Biochemist: The target is the flagellar protein FliJ from Acidithiobacillus thiooxidans.

Target sequence: MAYLLSGDPHLERYFQAYRSTAEALAEAKSRRVRFEEARKIKKARLMARAEAELQLGAVQKQERYAYSHAEYQELVDFLEQAVKEETRLYWELECLRAEFEAWRSLQASQRYEKQAYGVPPTGDSSPSPAPSTTKRAKADLLL

Starting antibody Fv: VH: QVQLQHSGGGLEQPGGSLRISCAASGFNLKNYDMSWVRQAPGKGLQWVSTIESQYGPTHYADSVRGRFTVSRDTSKNMVYLQMNSLRVEDTALYYCVKSQRGRWFWGQGTLVTVSS VL: DIQMTQSPATLSVSPGETVTLSCRASQSVLIFLAWYRHKAGQAPMILVSGAMRRASGAPARFSGSGYGTEFTLTITSLQSEDFAVYYCLQYDDSLYTFGQGTKVEVK

Here is the predicted structure of the unmutated complex.
Amino acid sequence: MAYLLSGDPHLERYFQAYRSTAEALAEAKSRRVRFEEARKIKKARLMARAEAELQLGAVQKQERYAYSHAEYQELVDFLEQAVKEETRLYWELECLRAEFEAWRSLQASQRYEKQAYGVPPTGDSSPSPAPSTTKRAKADLLL
Amino acid sequence: QVQLQHSGGGLEQPGGSLRISCAASGFNLKNYDMSWVRQAPGKGLQWVSTIESQYGPTHYADSVRGRFTVSRDTSKNMVYLQMNSLRVEDTALYYCVKSQRGRWFWGQGTLVTVSS
Amino acid sequence: DIQMTQSPATLSVSPGETVTLSCRASQSVLIFLAWYRHKAGQAPMILVSGAMRRASGAPARFSGSGYGTEFTLTITSLQSEDFAVYYCLQYDDSLYTFGQGTKVEVK
Repeated sequence: MAYLLSGDPHLERYFQAYRSTAEALAEAKSRRVRFEEARKIKKARLMARAEAELQLGAVQKQERYAYSHAEYQELVDFLEQAVKEETRLYWELECLRAEFEAWRSLQASQRYEKQAYGVPPTGDSSPSPAPSTTKRAKADLLL
Repeated sequence: QVQLQHSGGGLEQPGGSLRISCAASGFNLKNYDMSWVRQAPGKGLQWVSTIESQYGPTHYADSVRGRFTVSRDTSKNMVYLQMNSLRVEDTALYYCVKSQRGRWFWGQGTLVTVSS
Repeated sequence: DIQMTQSPATLSVSPGETVTLSCRASQSVLIFLAWYRHKAGQAPMILVSGAMRRASGAPARFSGSGYGTEFTLTITSLQSEDFAVYYCLQYDDSLYTFGQGTKVEVK
């Protein structure tokens, strides 16, 4: 919300992408949880069927029937895909965060170069400047 | 190539019996649930019965329970549907169906006609 | 037996349109819902399984969604081969119940 009022098109696009990805991640986590619960429900249904139809009284035999059933395996496959999608979105969000940090570092380096050459820093209220941890081609040229 | 070849369809009288068969090729029948599905003239698809790959439990639609028996011979890679006490409403094109994790393969079907 | 109810019964549309078909189960079938397209004289073609997984070989214009008792199939940009009858199928507990079908026909 606050960044929609900033007027900086780059920051606005960045935070729109960040929020969109965060919303997608929340949905992916919800789907993963849903499939985890569905897997438990399916196991219980298959165990009940094993008892009623196959006369398997022992829990261990009921579990063998349930775990090896094709419908249970299909849920496991869906859960795998849900975990992969959640993980992909998690790392996409981390990449967006890393891109912002790189942009912030570049802005601080540009302010530092302007101060070093006697030019006042721009009025950039974004990330705090810090001593550069990377060398600059302009700094090398002064040598 | 997966193929499901049907046989045994034909004409029967109400109260009669008929056995239809499905020969599977390109896959091992014992690893898959196999089902029978039918379509009466001018009607939609109706599931009839299933035999599970694991332990072999059988399931039937209410309309055929007690009259039809699904079975398989894994050594011959064959699925059978024994239809007893046939009724006019059993008239349909019968399909043998293989299931593989949501991908289902259908045979061409065999026609069963029950009329007096 | 679980009952499957499809709506609408018939849908008259033009090629290129986007349509949504609905399927309701009488009790939860979790994800175990498939969609089929059935053209006269051909075997039914699977489009979606697991409520939302597009089947191998199914065109990308088909997408499924839903969980539990409510399911939809969306067809974007209808093609000439899409004028057919569509069935939902529940396959929870190996009982397999088809809906009654939705006929999609040219306007």

Structural biologist: The structures and binding effects are all computed rather than measured, so they may be mistaken.

Biochemist: Numbering each chain sequentially, what does heavy-chain Y55F/G102A with light-chain S28A do?

Structural biologist: Predicted affinity holds level, so the baseline stays. Heavy-chain F55 keeps tyrosine's contacts with target L54 and Y65 and adds R64, suggesting the hydroxyl is dispensable. Neither alanine makes much contact.

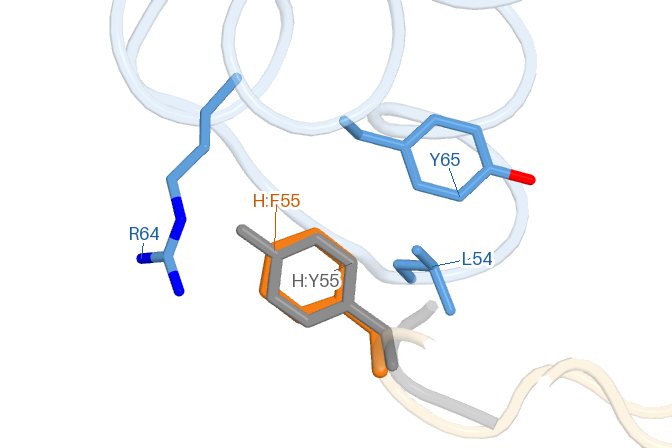
Heavy-chain Y55F, with the old side chain gray, the new one orange and target L54, R64 and Y65 blue. In every panel, a dashed line is a polar contact in that particular model; the discussion ignores those that don't recur across predictions.

Biochemist: What about light-chain S94G?

Structural biologist: The predicted effect is neutral, and it is not kept. Serine's hydrogen bonds to target E71 disappear, so they seem to contribute little overall.

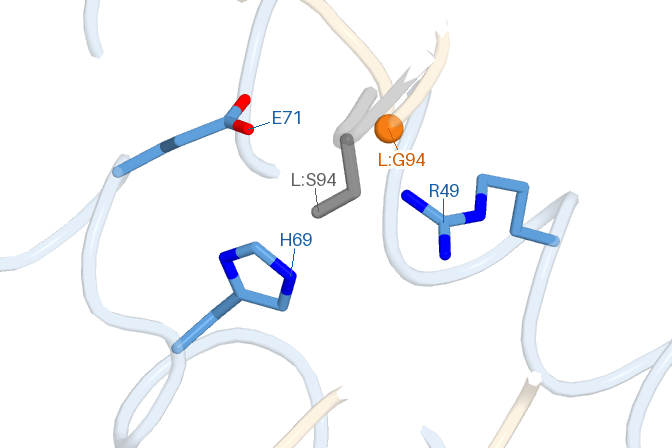
Light-chain S94G beside target R49, H69 and E71.

Biochemist: And heavy-chain Q54G?

Structural biologist: Predicted affinity hardly moves, so glutamine stays. It only grazes target Y65 and S68, leaving little for glycine to lose.

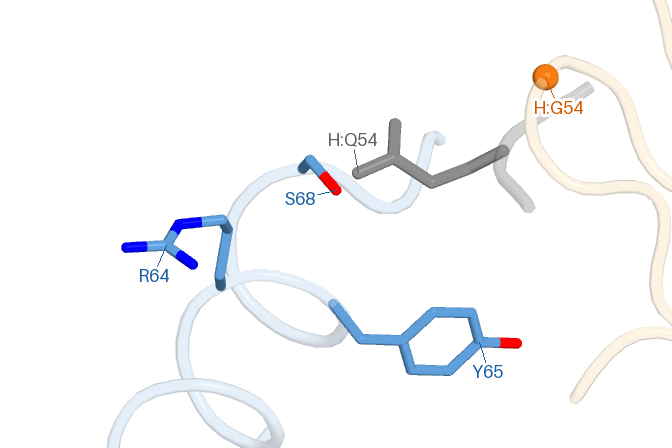
Heavy-chain Q54G near target R64, Y65 and S68.

Biochemist: How does light-chain I31W fare?

Structural biologist: Predicted affinity falls. Isoleucine nestles against the target's hydrophobic F35, L75 and F78, whereas tryptophan lies against R34, F35 and A38. It may be too bulky for the original patch, and it is dropped.

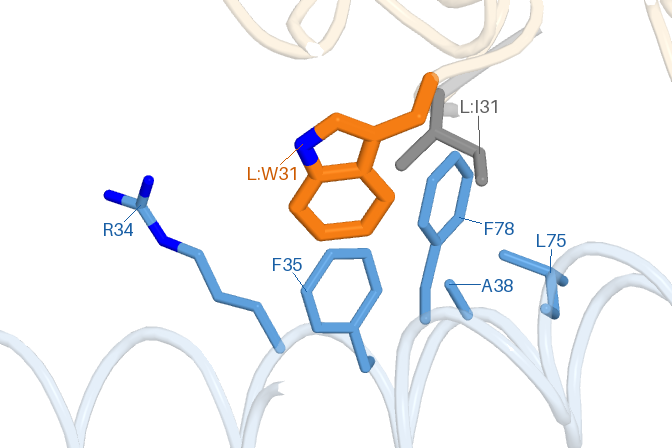
Light-chain I31W with target R34, F35, A38, L75 and F78.

Biochemist: The next step is light-chain G50F.

Structural biologist: Its predicted effect is negative, so glycine remains. The ring reaches target E74, L75 and F78, but hydrogen bonds from light-chain Y91 to target E74 and light-chain S94 to target E71 vanish. The added bulk may disturb its neighbours.

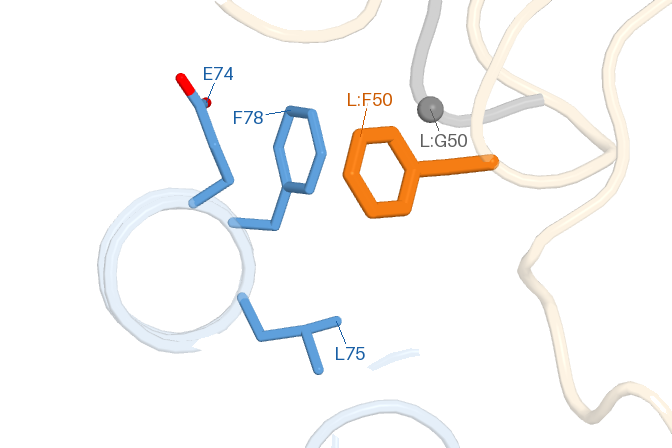
Light-chain G50F beside target E74, L75 and F78.

Biochemist: What happens with light-chain F32E?

Structural biologist: Predicted affinity falls, and the substitution is discarded. Phenylalanine rests against target K42, E71, E74 and L75. Glutamate loses the L75 contact and brings negative charge close to target E71 and E74, which probably repel it.

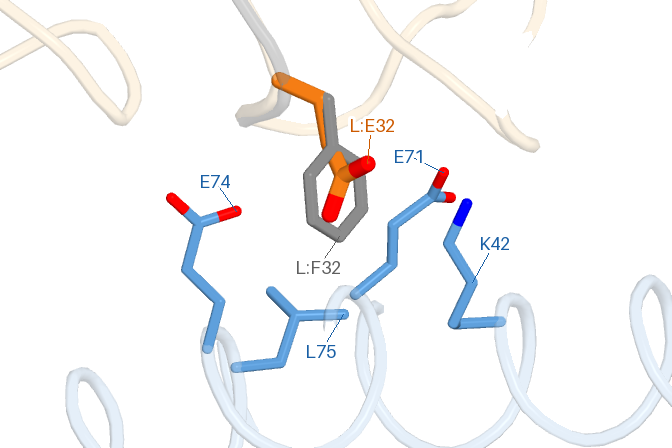
Light-chain F32E among target K42, E71, E74 and L75.

Biochemist: And heavy-chain P57E/R101I with light-chain G50L?

Structural biologist: Predicted affinity falls sharply, and none is kept. In the baseline, heavy-chain P57 leans on target L54, while the other two positions lie at the edge of target E74. The variant cannot be placed reliably on the target, so contacts cannot explain the loss.

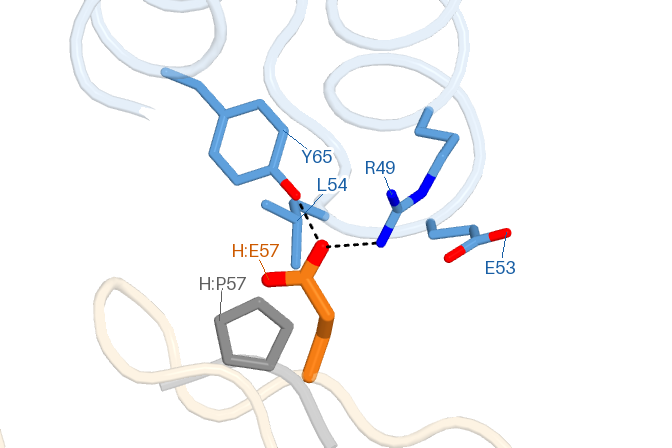
Heavy-chain P57E with target R49, E53, L54 and Y65.

Biochemist: What of heavy-chain E52D/R101Y with light-chain L30M?

Structural biologist: The predicted effect is neutral, and the baseline stands. The shorter heavy-chain D52 loses the salt bridge to target R49 and hydrogen bonds to Y65 and H69. Heavy-chain Y101 meets target A70, and light-chain M30 trades target K42 for A38. Gains and losses may cancel.

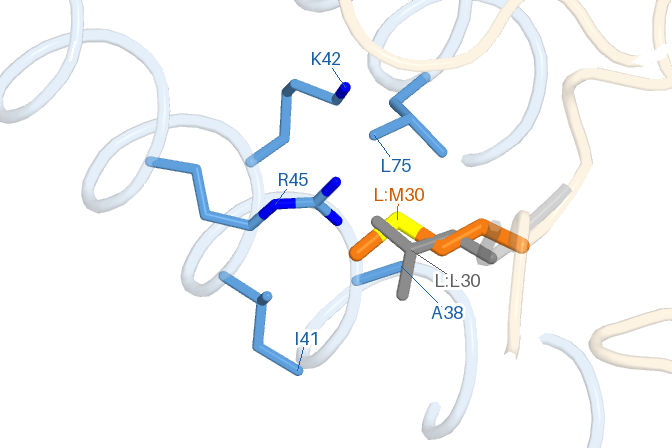
Light-chain L30M near target A38, I41, K42, R45 and L75.

Biochemist: Next comes heavy-chain H59E with light-chain S94N.

Structural biologist: Predicted affinity is about the same, so neither is adopted. Heavy-chain E59 replaces a hydrogen bond to target R49 with a salt bridge, perhaps offset by the nearby target E53. Light-chain N94 loses hold of target E71.

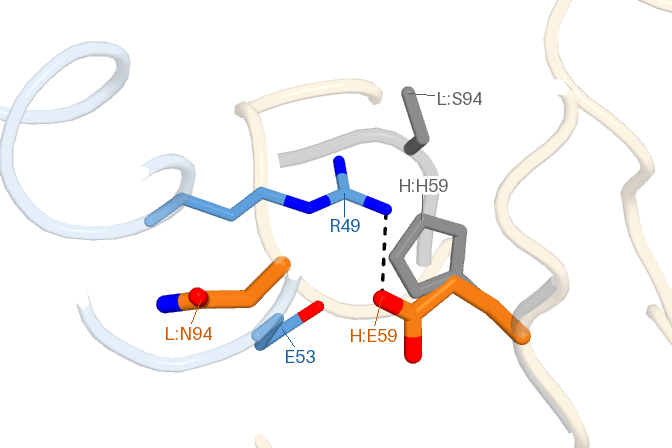
Light-chain S94N and heavy-chain H59E near target R49 and E53, with the old binder laid onto the new pose.

Biochemist: How about heavy-chain R101T with light-chain F32K/D92E?

Structural biologist: The predicted effect is strongly negative, and all are dropped. Light-chain K32 forms a salt bridge with target E74, light-chain E92 retains those with target K42 and R45, and heavy-chain T101 meets target A70 and E74. That looks favorable, but the aromatic ring is gone, as is light-chain D93's bridge to target K42. Losing the ring may matter, though this step does not isolate it.

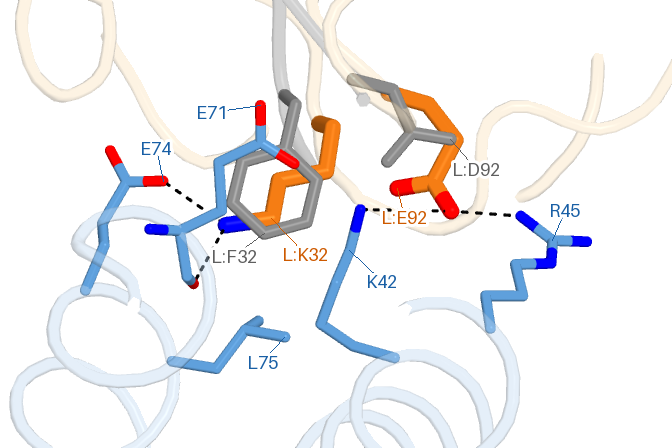
Light-chain F32K/D92E among target K42, R45, E71, E74 and L75.

Biochemist: And light-chain S28K/F32A/R53T?

Structural biologist: Predicted affinity falls, leaving the baseline in place. Light-chain K28 and A32 make no lasting contact, while light-chain T53 stays against target F78 and hydrogen-bonds to R31. The missing ring is again a plausible cause, but unproven.

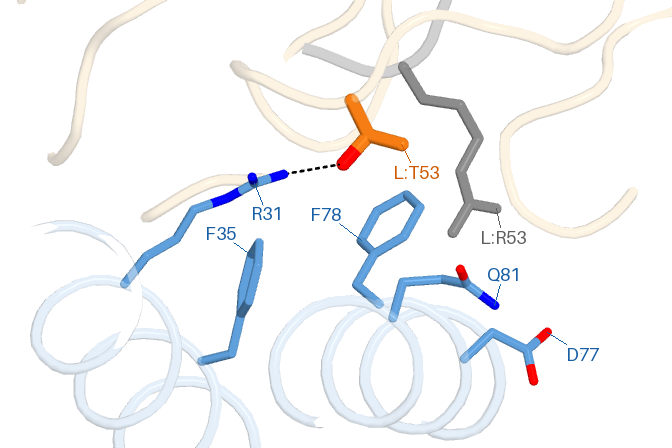
Light-chain R53T with target R31, F35, D77, F78 and Q81.

Biochemist: What does heavy-chain P57W/R101Y with light-chain I31F give?

Structural biologist: No real change in predicted affinity, so nothing carries forward. Heavy-chain W57 spreads from target L54 onto E53 and Y65, and heavy-chain Y101 covers target A70 and E74. Light-chain F31 leaves target L75 and F78 as tryptophan did, so either the smaller ring costs less or the other substitutions compensate.

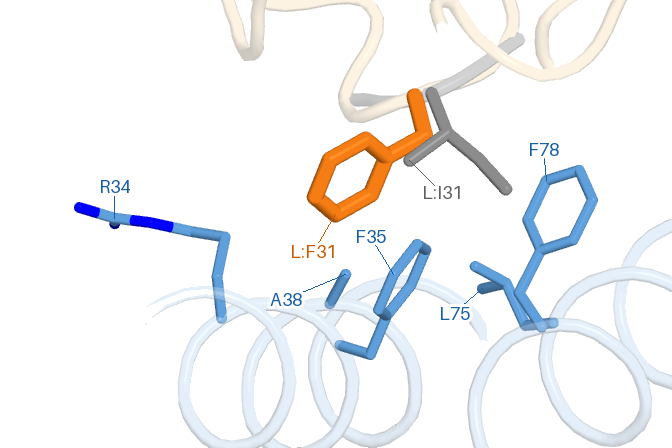
Light-chain I31F beside target R34, F35, A38, L75 and F78.

Biochemist: What about light-chain D93Y?

Structural biologist: Predicted affinity stays level, and aspartate remains. Tyrosine gives up the salt bridge to target K42, but lies along R45, L46 and R49 and removes a negative charge near E71. The trade appears even.

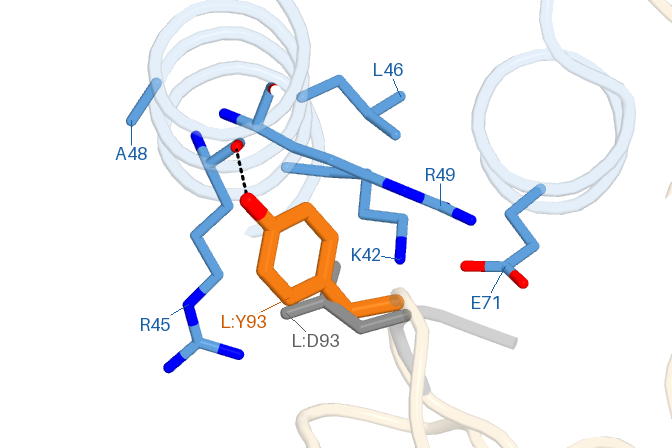
Light-chain D93Y with target K42, R45, L46, A48, R49 and E71.

Biochemist: And light-chain S94A?

Structural biologist: Predicted affinity rises, making this the baseline. Alanine loses serine's hydrogen bonds to target E71 and only brushes R49. Elsewhere, heavy-chain Q54 and Y55 gain contact with target Y65 and L56 respectively, and target E71 now lies near heavy-chain D33 instead of light-chain D92. Glycine and asparagine brought no gain here, so a subtle repositioning may be responsible; the local contacts do not explain it.

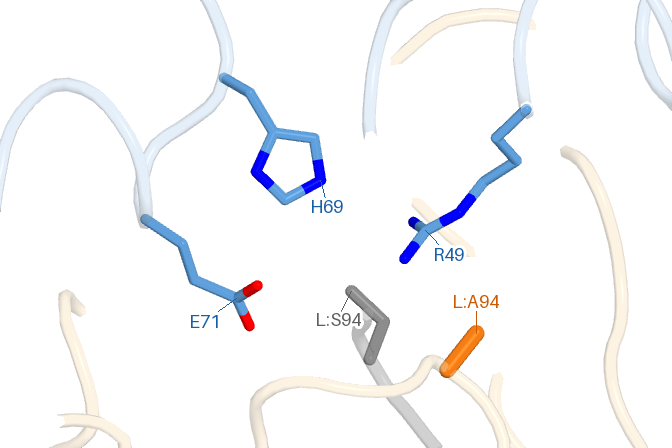
Light-chain S94A beside target R49, H69 and E71.

Biochemist: From that baseline, how does light-chain R53W do?

Structural biologist: The predicted effect is negative, so arginine stays. Tryptophan extends from target F78 to F35, Q81 and A82, but light-chain M52 loses its contact with target F78. Displacing a neighbour, or removing positive charge near an acidic surface, may outweigh the wider contact.

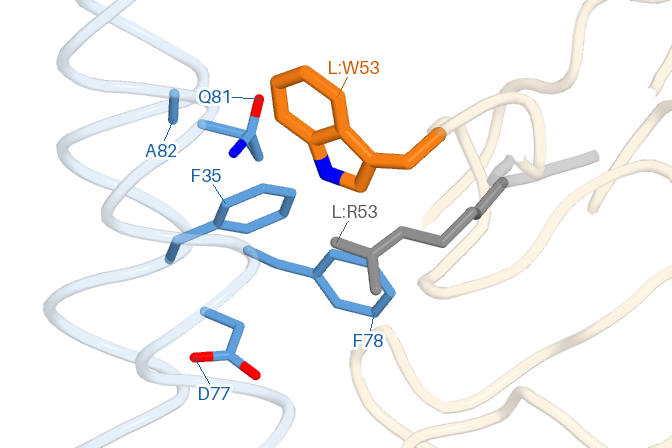
Light-chain R53W near target F35, D77, F78, Q81 and A82.

Biochemist: What follows from heavy-chain D33H/Q100W/R101K?

Structural biologist: The predicted effect is positive, and all three join the baseline. Heavy-chain H33 removes a negative charge near target E71, and both it and heavy-chain W100 gain contact with target A70. Heavy-chain K101 keeps the salt bridge to target D77 that arginine has by now formed, adding contact with A70 and Q73. Light-chain R53 also pairs with target E74. Better charge matching and packing probably help, but no single substitution can be credited.

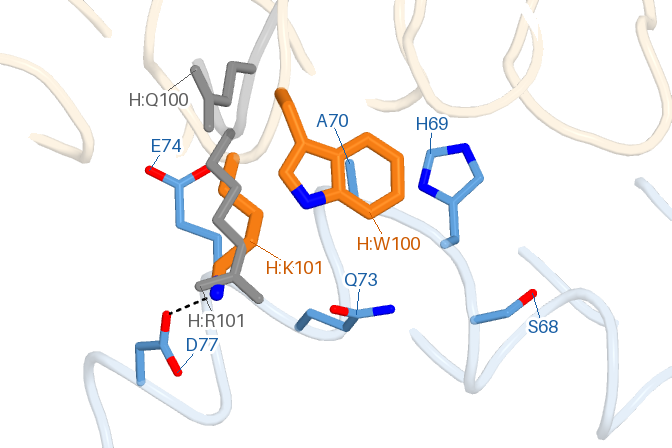
Heavy-chain Q100W/R101K with target S68, H69, A70, Q73, E74 and D77.

Biochemist: And light-chain F32Y/Y96R?

Structural biologist: Predicted affinity rises, and both are kept. Light-chain Y32 holds a ring against target K42, E71 and L75 and adds a hydrogen bond to the E71 backbone. Light-chain R96 forms a salt bridge with target E71, where tyrosine had no lasting contact. Both plausibly suit this acidic site, though their contributions cannot be separated.

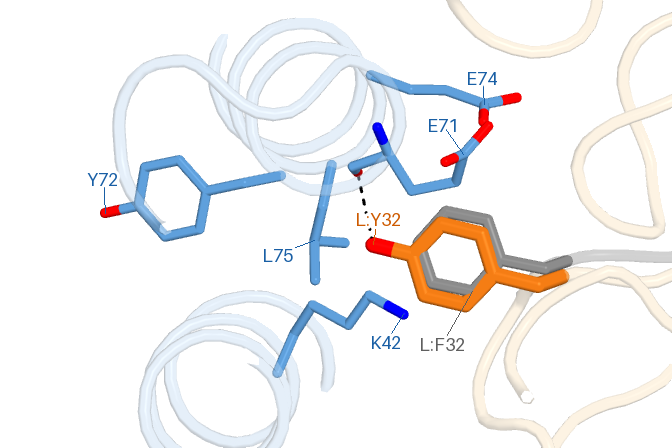
Light-chain F32Y among target K42, E71, Y72, E74 and L75.

Biochemist: Which design is best overall?

Structural biologist: The one carrying heavy-chain D33H/Q100W/R101K and light-chain F32Y/S94A/Y96R. Its predicted affinity is far above the starting design's, and its interface is modelled with confidence.

Final sequence: VH: QVQLQHSGGGLEQPGGSLRISCAASGFNLKNYHMSWVRQAPGKGLQWVSTIESQYGPTHYADSVRGRFTVSRDTSKNMVYLQMNSLRVEDTALYYCVKSWKGRWFWGQGTLVTVSS VL: DIQMTQSPATLSVSPGETVTLSCRASQSVLIYLAWYRHKAGQAPMILVSGAMRRASGAPARFSGSGYGTEFTLTITSLQSEDFAVYYCLQYDDALRTFGQGTKVEVK

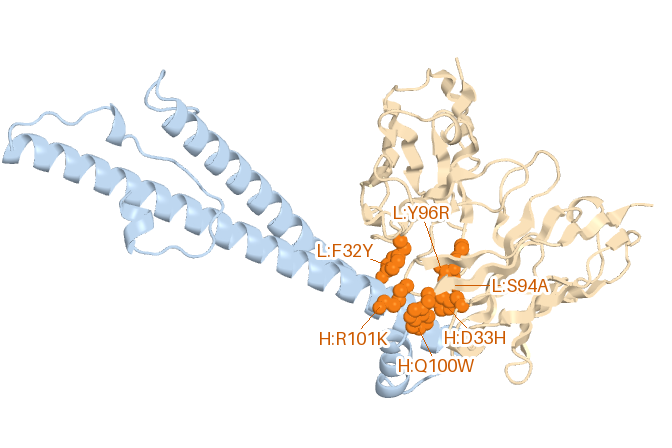
The final complex, with the target pale blue, the binder pale orange and side chains that differ from the start as orange spheres.

Biochemist: So what does this target want from a binder?

Structural biologist: The predictions favor positive charges and hydrogen-bond donors facing target E71, E74 and D77, supplied by light-chain R53, Y91 and R96 and heavy-chain H33 and K101. They favor an aromatic ring at light-chain position 32, alanine at light-chain position 94, and cover for target A70, as from heavy-chain W100.

Around that core, light-chain D92 and heavy-chain E52 offer acids to the target's basic K42, R45 and R49. Hydrophobic light-chain I31 and M52 meet target F35 and F78, while heavy-chain Y55 and P57 cover target L54.

The predictions argue against losing the ring at light-chain position 32, placing an acid there, or introducing the bulk of light-chain W31, F50 or W53. Extra contacts alone do not reliably raise predicted affinity.